Student: The target is an acylphosphatase from Chlamydiota, or possibly one domain of it. Its site is a mostly helical surface bordered by loops, and the binder is a nanobody.

Target sequence: MHDEATYFLFRGRVQGVFFRATAKEIADRAGIKGFVRNLPGGEVELLAQGTQAQRAKLEKELLSAFCCTLVKKESRPLERSFDGFKIEF

Starting nanobody: EVQLVESGGGLVQPGGSLRLSCAASGGSLSNDPMGWFRQAPGKEREFVAAIVWIIDINAYADSVKGRFTISADNSKNTAYLQMNSLKPEDTAVYYCAKETPSGGLDWGQGTLVTVSS

Predicted complex (target, then binder):
């Protein structure tokens, strides 16, 4: 199976610094590339490039650790190269 | 509302070590994510380290990874930040913080760490 990119949009208690820091730690451990970023409306977007299993684990851990909902999940073509996983602003 | 009190700050030489404590009262540390931030003079407050209990993950800022360790002693309702190999750029006021059920943060008053020869 080839790595794919998935776009996630989270709503809820997600714009605390701990959510993004946690997402980055999970991604770094798993070798997931991409980014996580707060949006002006209070949601957090996350792009994850990795295997389906890696992306699923990231999703499950964030949903279990934080009081939030996943409001969008969609496959995305790779629009740029990622060197690891970054918290972006 | 949980009250947080930091201690353990002080003056230390480059390469030295300090251990900061964050004692909680009015609630338990072990239910919600908590961590440490710091603010150097003239800079914005920045994330340092966190414990996320439910998924058993400790997270660190890249600038401190490998040198700082976050831990907790639930019997004392206290979190710790062990800081090794300290550098002058680690000089800052260090704050502990805990997420509230509403998603905001409860903050401590801060403890000053100065790394200088």
């Amino acid at each position: 199976m080839h790595d794919e990119a998935t776009y996630f949009l989270f709503r809820g208690r997600v714009q605390g610094v701990f959510f993004r820091a946690t997402a980055k730690e999970i991604a770094d451990r798993a070798g997931i590339k991409g980014f996580v970023r707060n949006l002006p409306g209070g949601e957090v977007e996350l792009l994850a490039q990795g295997t389906q299993a890696q992306r699923a684990k990231l999703e499950k851990e964030l949903l279990s650790a934080f009081c939030c909902t996943l409001v969008k999940k969609e496959s995305r073509p790779l629009e740029r190269s990622f060197d690891g996983f970054k918290i972006e602003f | 509302e949980v009250q947080l009190v930091e201690s353990g700050g002080g003056l230390v030489q480059p390469g030295g070590s300090l251990r900061l404590s964050c004692a909680a009262s009015g609630g338990s540390l072990s239910n919600d994510p908590m961590g440490w931030f710091r603010q150097a003079p003239g800079k914005e407050r920045e994330f340092v380290a966190a414990i996320v209990w439910i998924i058993d993950i400790n997270a660190y800022a890249d600038s401190v990874k490998g040198r700082f360790t976050i831990s907790a002693d639930n019997s004392k309702n206290t979190a710790y930040l062990q800081m090794n190999s300290l550098k002058p750029e680690d000089t800052a006021v260090y704050y502990c913080a805990k997420e509230t059920p509403s998603g905001g943060l409860d903050w401590g008053q801060g403890t000053l760490v100065t790394v200088s020869s």

How do they meet?

Tutor: Every structure and binding outcome here is a computer prediction, not a measurement. With each chain numbered sequentially, the target's V17 and F18 lie against binder framework residues F37 and F47. CDR2 covers target helix residues including T22, E25, I26 and A65, while CDR3 reaches the target's loop residue R13.

Student: The first round changes the binder by I55R and S102W. Is it stronger or weaker than the start?

Tutor: Far weaker, by prediction. Binder I55 in CDR2 rests against target E61 and A65, while S102 in CDR3 only grazes target R13. The variant has no reliable placement. A charged arginine may suit the isoleucine's spot poorly, but the tryptophan could also be responsible.

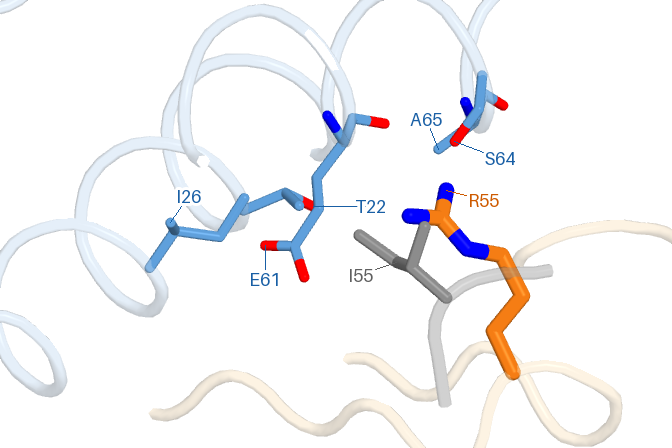
I55R is overlaid on the earlier pose, with the old side chain gray, the new one orange and target residues, including E61 and A65, blue. In every panel, a dashed line is a polar contact in that particular model; the text counts only contacts that most of the models share.

Student: Do I55F and P101Y enhance binding?

Tutor: No, predicted binding drops sharply, and the pose becomes uncertain. Binder I55 again gives way to something larger, and P101, whose backbone hydrogen-bonds to target R13, is replaced too. Crowding at 55 could explain both rounds, though neither isolates it.

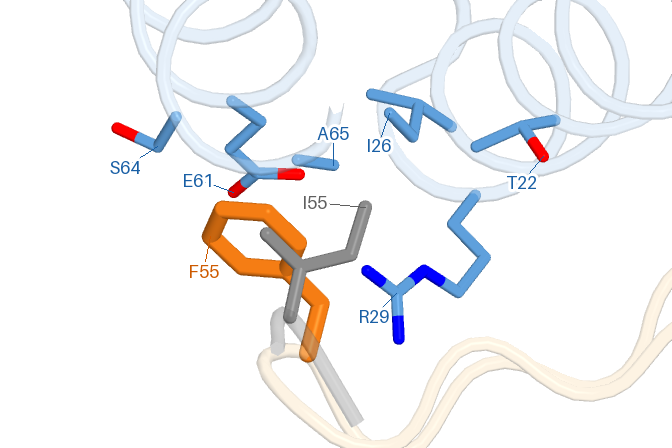
I55F is shown with target T22, I26, E61 and A65.

Student: Should I prioritize T100R with S102K?

Tutor: There is no particular reason to; expected binding is about unchanged. Binder position 100 loses its backbone hydrogen bond to target R13, K102 stays peripheral like the serine, and binder F47 loses contact with target V17. That hydrogen bond looks dispensable.

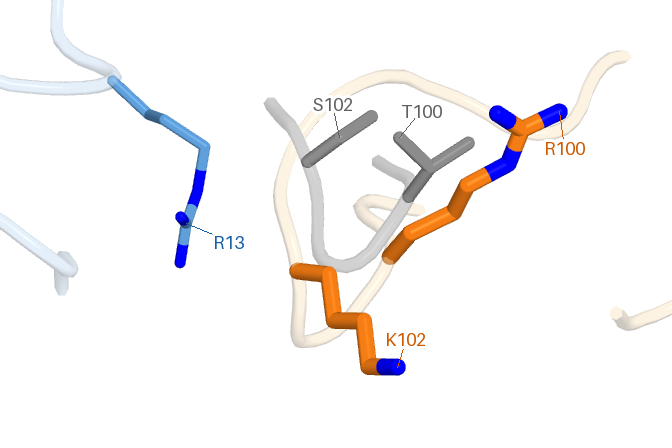
T100R and S102K appear beside target R13.

Student: With I57Y and L105E, would the complex be more or less stable?

Tutor: Much less stable, as modelled, with no dependable pose. Binder I57 normally lies against target E25 and I26, and L105 against target F18. Tyrosine may be too bulky, or glutamate's charge may be costly beside an aromatic ring.

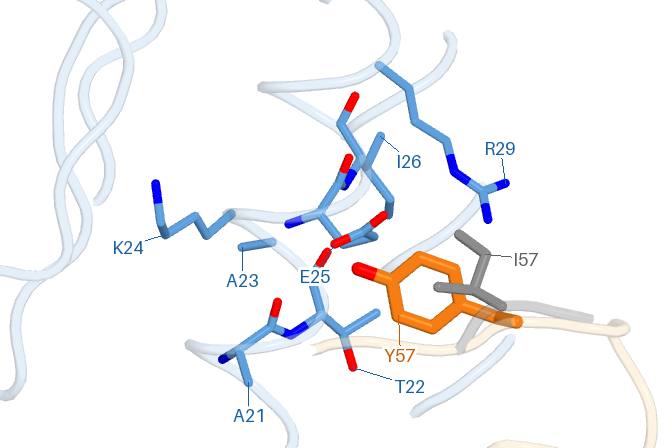
I57Y is laid onto the earlier pose near target E25, I26 and R29.

Student: Does D56N make a stronger binder or a weaker one?

Tutor: Neither; it is predicted to bind equivalently. Aspartate and asparagine both just brush target R29, so the charge probably contributes little. Binder V52 gains contact with target F66, without evident benefit.

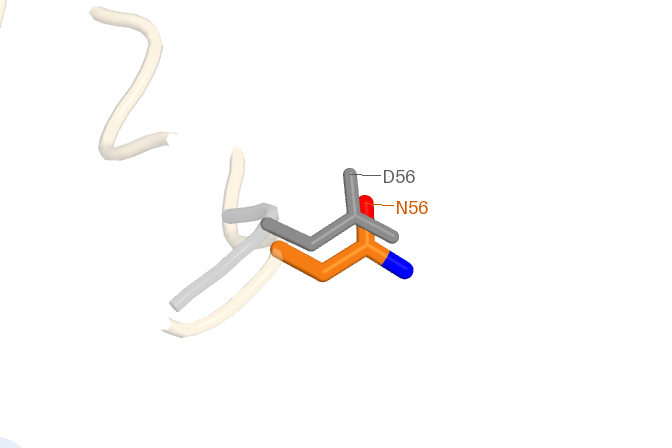
D56N is shown with no target residue near enough to draw.

Student: Does G35I with N58T improve binding?

Tutor: No, it greatly reduces computed binding, and no trustworthy pose emerges. Beforehand, binder G35 lies just within reach of target F18, and N58 skims target E25 and R29. Glycine has no side chain, so isoleucine might take up room that F18 needs, although this pair cannot establish that.

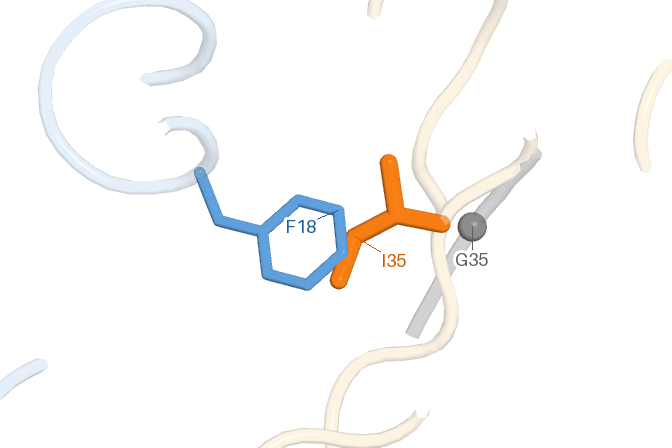
G35I is superimposed on the earlier pose beside target F18.

Student: Is I57P worth prioritizing?

Tutor: No, deprioritize it; predicted binding falls steeply. Binder I57's contact with target E25 and I26 gives way to an uncertain pose. This change stands alone, so position 57 matters. Proline may remove useful nonpolar surface, distort the CDR2 backbone, or both.

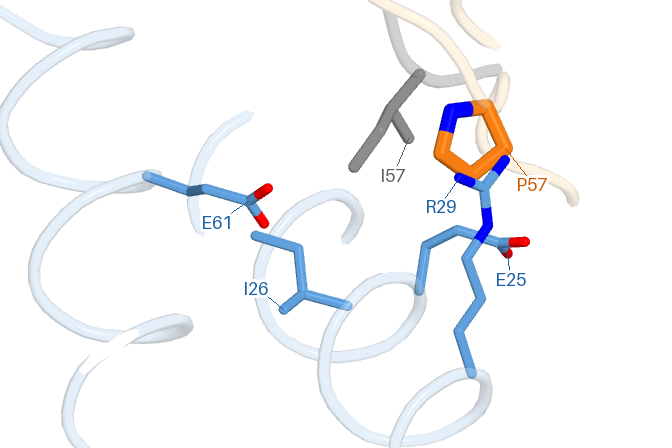
I57P is placed on the earlier pose with target E25, I26, R29 and E61.

Student: Would P101D and S102F make the complex more or less stable?

Tutor: About equally stable, in the prediction. Binder position 101 loses its backbone hydrogen bond to target R13, and both new residues merely graze that arginine. Placing an acid near a base does not guarantee a salt bridge. The start remains the best design so far.

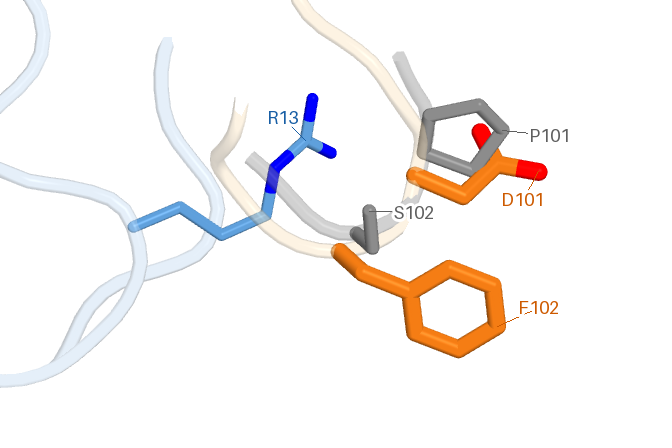
P101D and S102F are drawn with target R13.

Student: Which describes A50V with I54K, stronger or weaker?

Tutor: A stronger predicted binder, and both changes carry forward. In CDR2, V50 keeps alanine's contact with target F18, and K54 keeps isoleucine's with target A65. Valine may fill the space by the ring more fully, while lysine offers a hydrocarbon stem with a water-friendly tip; either could account for the gain. It comes despite the loss of binder K65's salt bridges to target E25 and D28, and of binder T100's hydrogen bond to target R13.

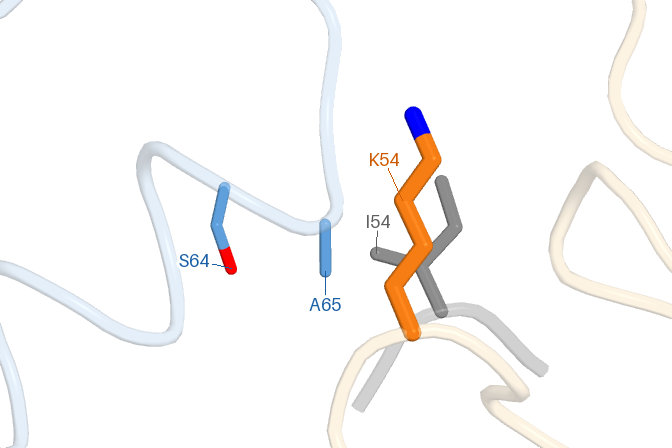
I54K is shown next to target S64 and A65.

Student: Does adding L105V enhance binding?

Tutor: No, modelled binding is essentially unaltered. In the best design so far, binder L105 touches target V17 and F18. The shorter valine reaches only V17, while binder A97 picks up contact with F18, perhaps compensating. Leucine stays.

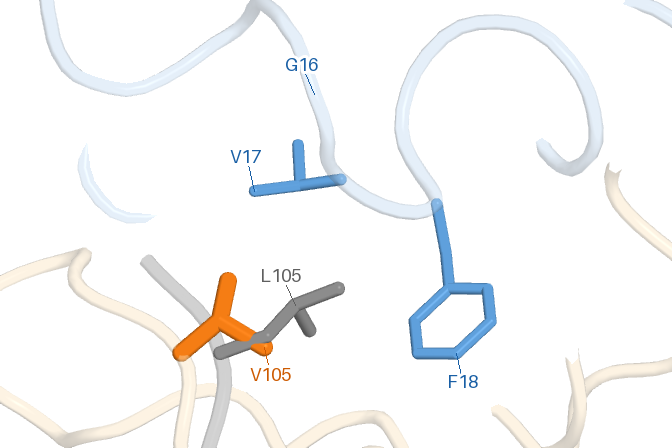
L105V appears with target G16, V17 and F18.

Student: Should I favor I57Y with N58R when choosing what to make?

Tutor: No; expected binding falls a long way, and the variant cannot be placed reliably. Binder I57 currently nestles against target E25, I26 and R29, with N58 at the margin. Both rounds containing I57Y fare badly, which casts suspicion on tyrosine, though R58 might also repel target R29.

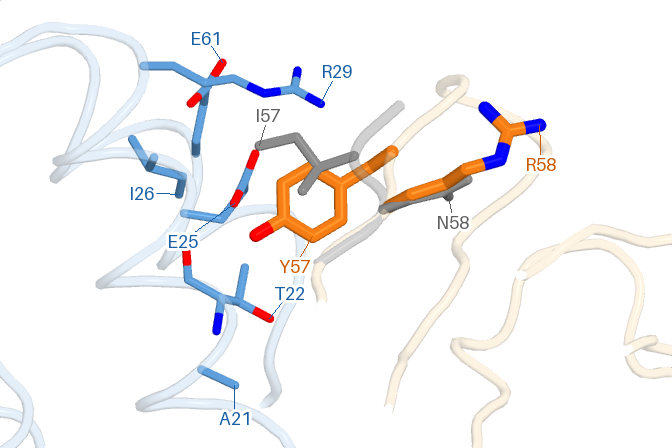
I57Y and N58R are overlaid on the earlier pose near target E25, I26 and R29.

Student: If N58T and E99L go in, is the complex more or less stable?

Tutor: More stable, by prediction, making this the best design so far. Binder T58 remains marginal. In CDR3, E99 contacts target V17, F18 and F66 and hydrogen-bonds to F18's backbone, whereas L99 lies against target R13 and F66. Binder K54 also gains a hydrogen bond to target S64's backbone. Leucine may avoid the cost of burying a charge, though its effect is not isolated. Since N58T is acceptable here, G35I looks the likelier cause of that earlier drop.

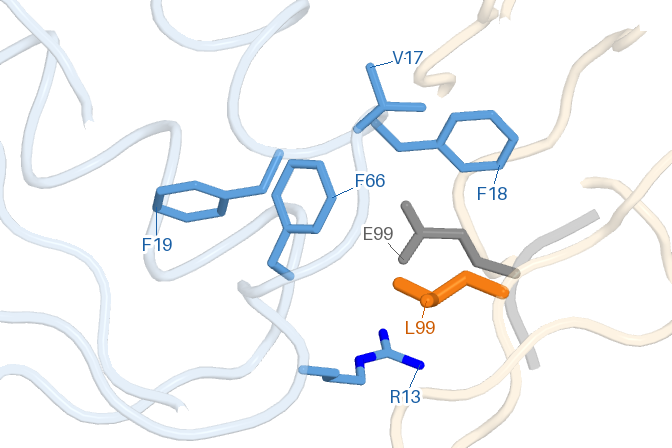
E99L is shown among target R13, V17, F18 and F66.

Student: Is the A59K variant stronger or weaker than that design?

Tutor: Weaker, as computed. Like alanine, binder K59 in CDR2 contacts target A21 and E25, and it adds a salt bridge to E25. However, binder F47 loses contact with A21, suggesting that the longer side chain disturbs the neighboring fit.

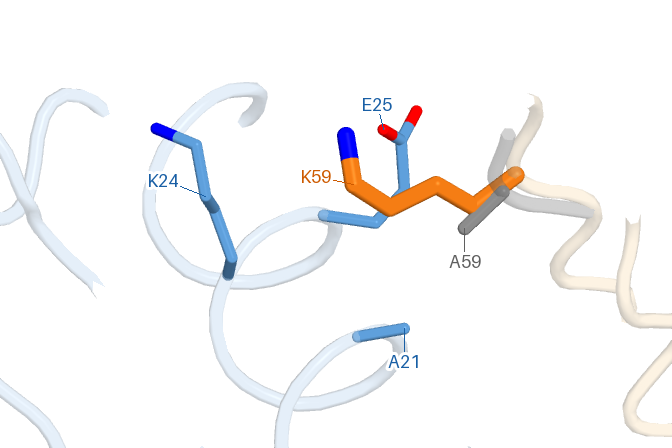
A59K is drawn beside target A21, K24 and E25.

Student: Do V50P and L99T strengthen binding?

Tutor: No, they greatly weaken predicted binding. Binder P50 still meets target F18, but T99 touches target V17 in place of R13 and F66. Binder A59 also loses target A21, and binder L105 loses F18. Proline's backbone constraint or threonine's shorter reach could be loosening the interface.

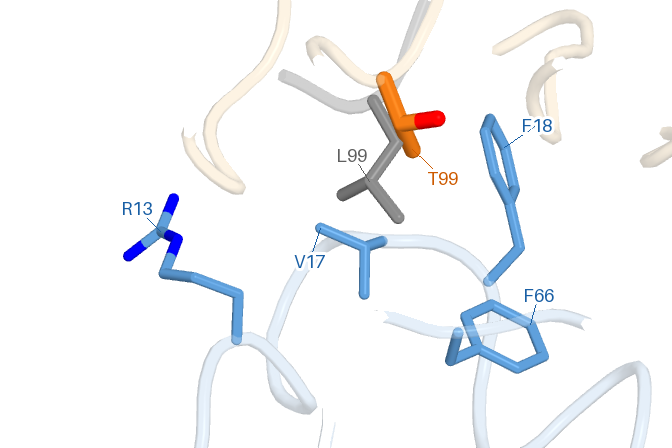
L99T appears with target R13, V17, F18 and F66.

Student: Does V50Y with A97F deserve priority?

Tutor: No; computed binding is far poorer, with no settled pose. Binder V50 sits against target F18, and A97 in CDR3 is just within its reach. Adding large rings at both positions probably crowds the space F18 occupies.

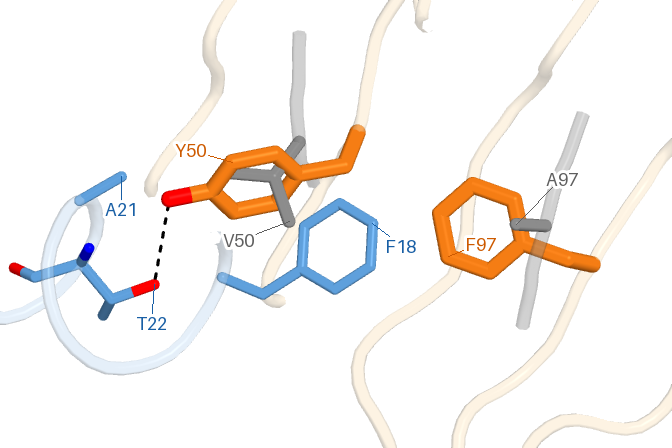
V50Y and A97F are shown with target F18, A21 and T22.

Student: Would V52P and L105N raise or lower the complex's stability?

Tutor: Predicted stability stays about the same, so neither is kept. Binder position 52's contact with target T22 fades to a light touch, as does 105's with target F18, and binder K54 loses its hydrogen bond to target S64. The contacts do not explain why this costs so little.

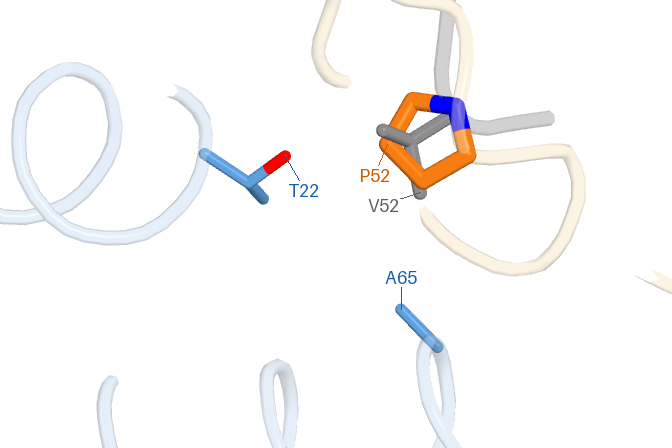
V52P is drawn with target T22 and A65.

Student: Is A59N a stronger binder or a weaker one?

Tutor: A weaker one, in the model. Binder N59 retains contact with target A21 and E25 and adds a hydrogen bond to A21's backbone, while binder I57 gains contact with target T22. Those additions may not repay the cost of fitting in a larger, polar group and stripping away its water.

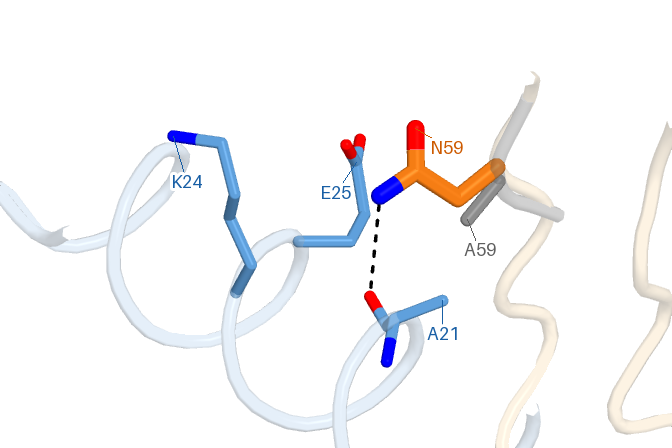
A59N is shown near target A21, K24 and E25.

Student: Does A59F enhance binding?

Tutor: No, it reduces predicted binding. The ring reaches target K24 as well as A21 and E25, but binder F47 loses contact with A21. Charged, polar and aromatic replacements all do worse than alanine, so size is the likely common problem.

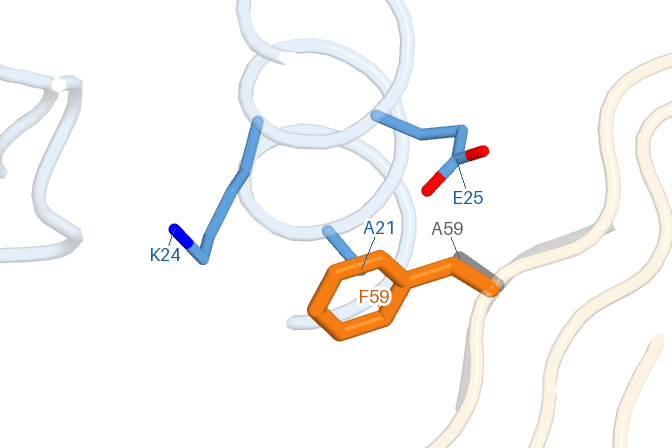
A59F appears alongside target A21, K24 and E25.

Student: Should I prioritize D32E?

Tutor: Yes; predicted binding rises, and the change is kept. Binder position 32 in CDR1 forms a salt bridge with target R13 both before and after. Glutamate's extra methylene may let the charges meet more comfortably, though the contacts alone do not show why it helps.

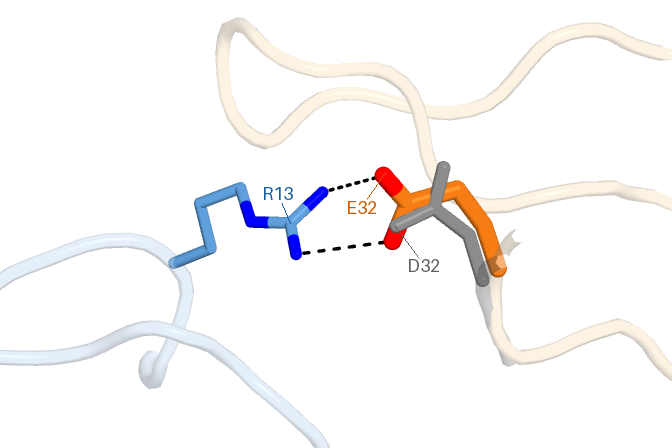
D32E is shown with target R13.

Student: Which design is best overall?

Tutor: The one carrying D32E, A50V, I54K, N58T and E99L. It is predicted to bind far better than the start, with a confidently modelled interface.

Final nanobody: EVQLVESGGGLVQPGGSLRLSCAASGGSLSNEPMGWFRQAPGKEREFVAVIVWKIDITAYADSVKGRFTISADNSKNTAYLQMNSLKPEDTAVYYCAKLTPSGGLDWGQGTLVTVSS

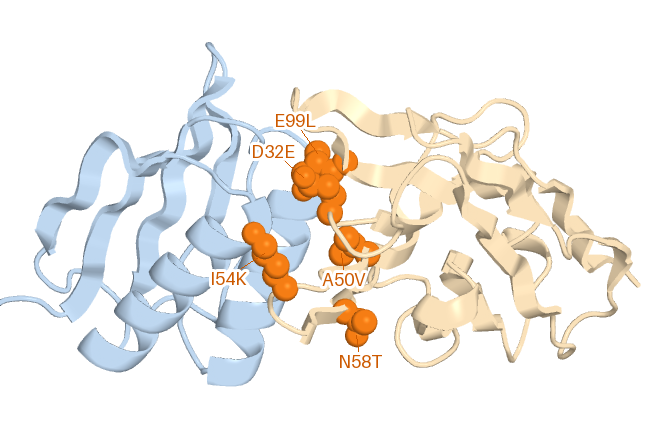
The whole final complex shows the target in pale blue and the binder in pale orange, with side chains that differ from the start as orange spheres.

Student: What does this target want from a binder, then?

Tutor: The predictions favor a nonpolar cradle around target V17 and F18, made from binder F37, F47, V50 and L105, with binder P33 and L99 against target F66. Moderately sized aliphatic side chains appear to suit 50 and 99, although each arrives with a partner change. For the salt bridge to target R13, glutamate is preferred to aspartate at binder position 32.

Along the helices, they favor isoleucine at binder 55, against target E61 and A65, and at 57, against target E25, I26 and R29. Binder K54 can lie along target A65 and hydrogen-bond to S64's backbone, while binder 59 does best as a small alanine facing target A21 and E25.

Binder positions 56 and 100 to 102 accept some substitutions without predicted gain, as do 52 and 105. Avoid proline at 57, and be wary of bulky replacements at 35, 50, 55, 57 and 97, or of V50P with L99T, remembering that this evidence comes from paired changes. Avoid enlarging 59 too, where even a new salt bridge or hydrogen bond comes with weaker predicted binding.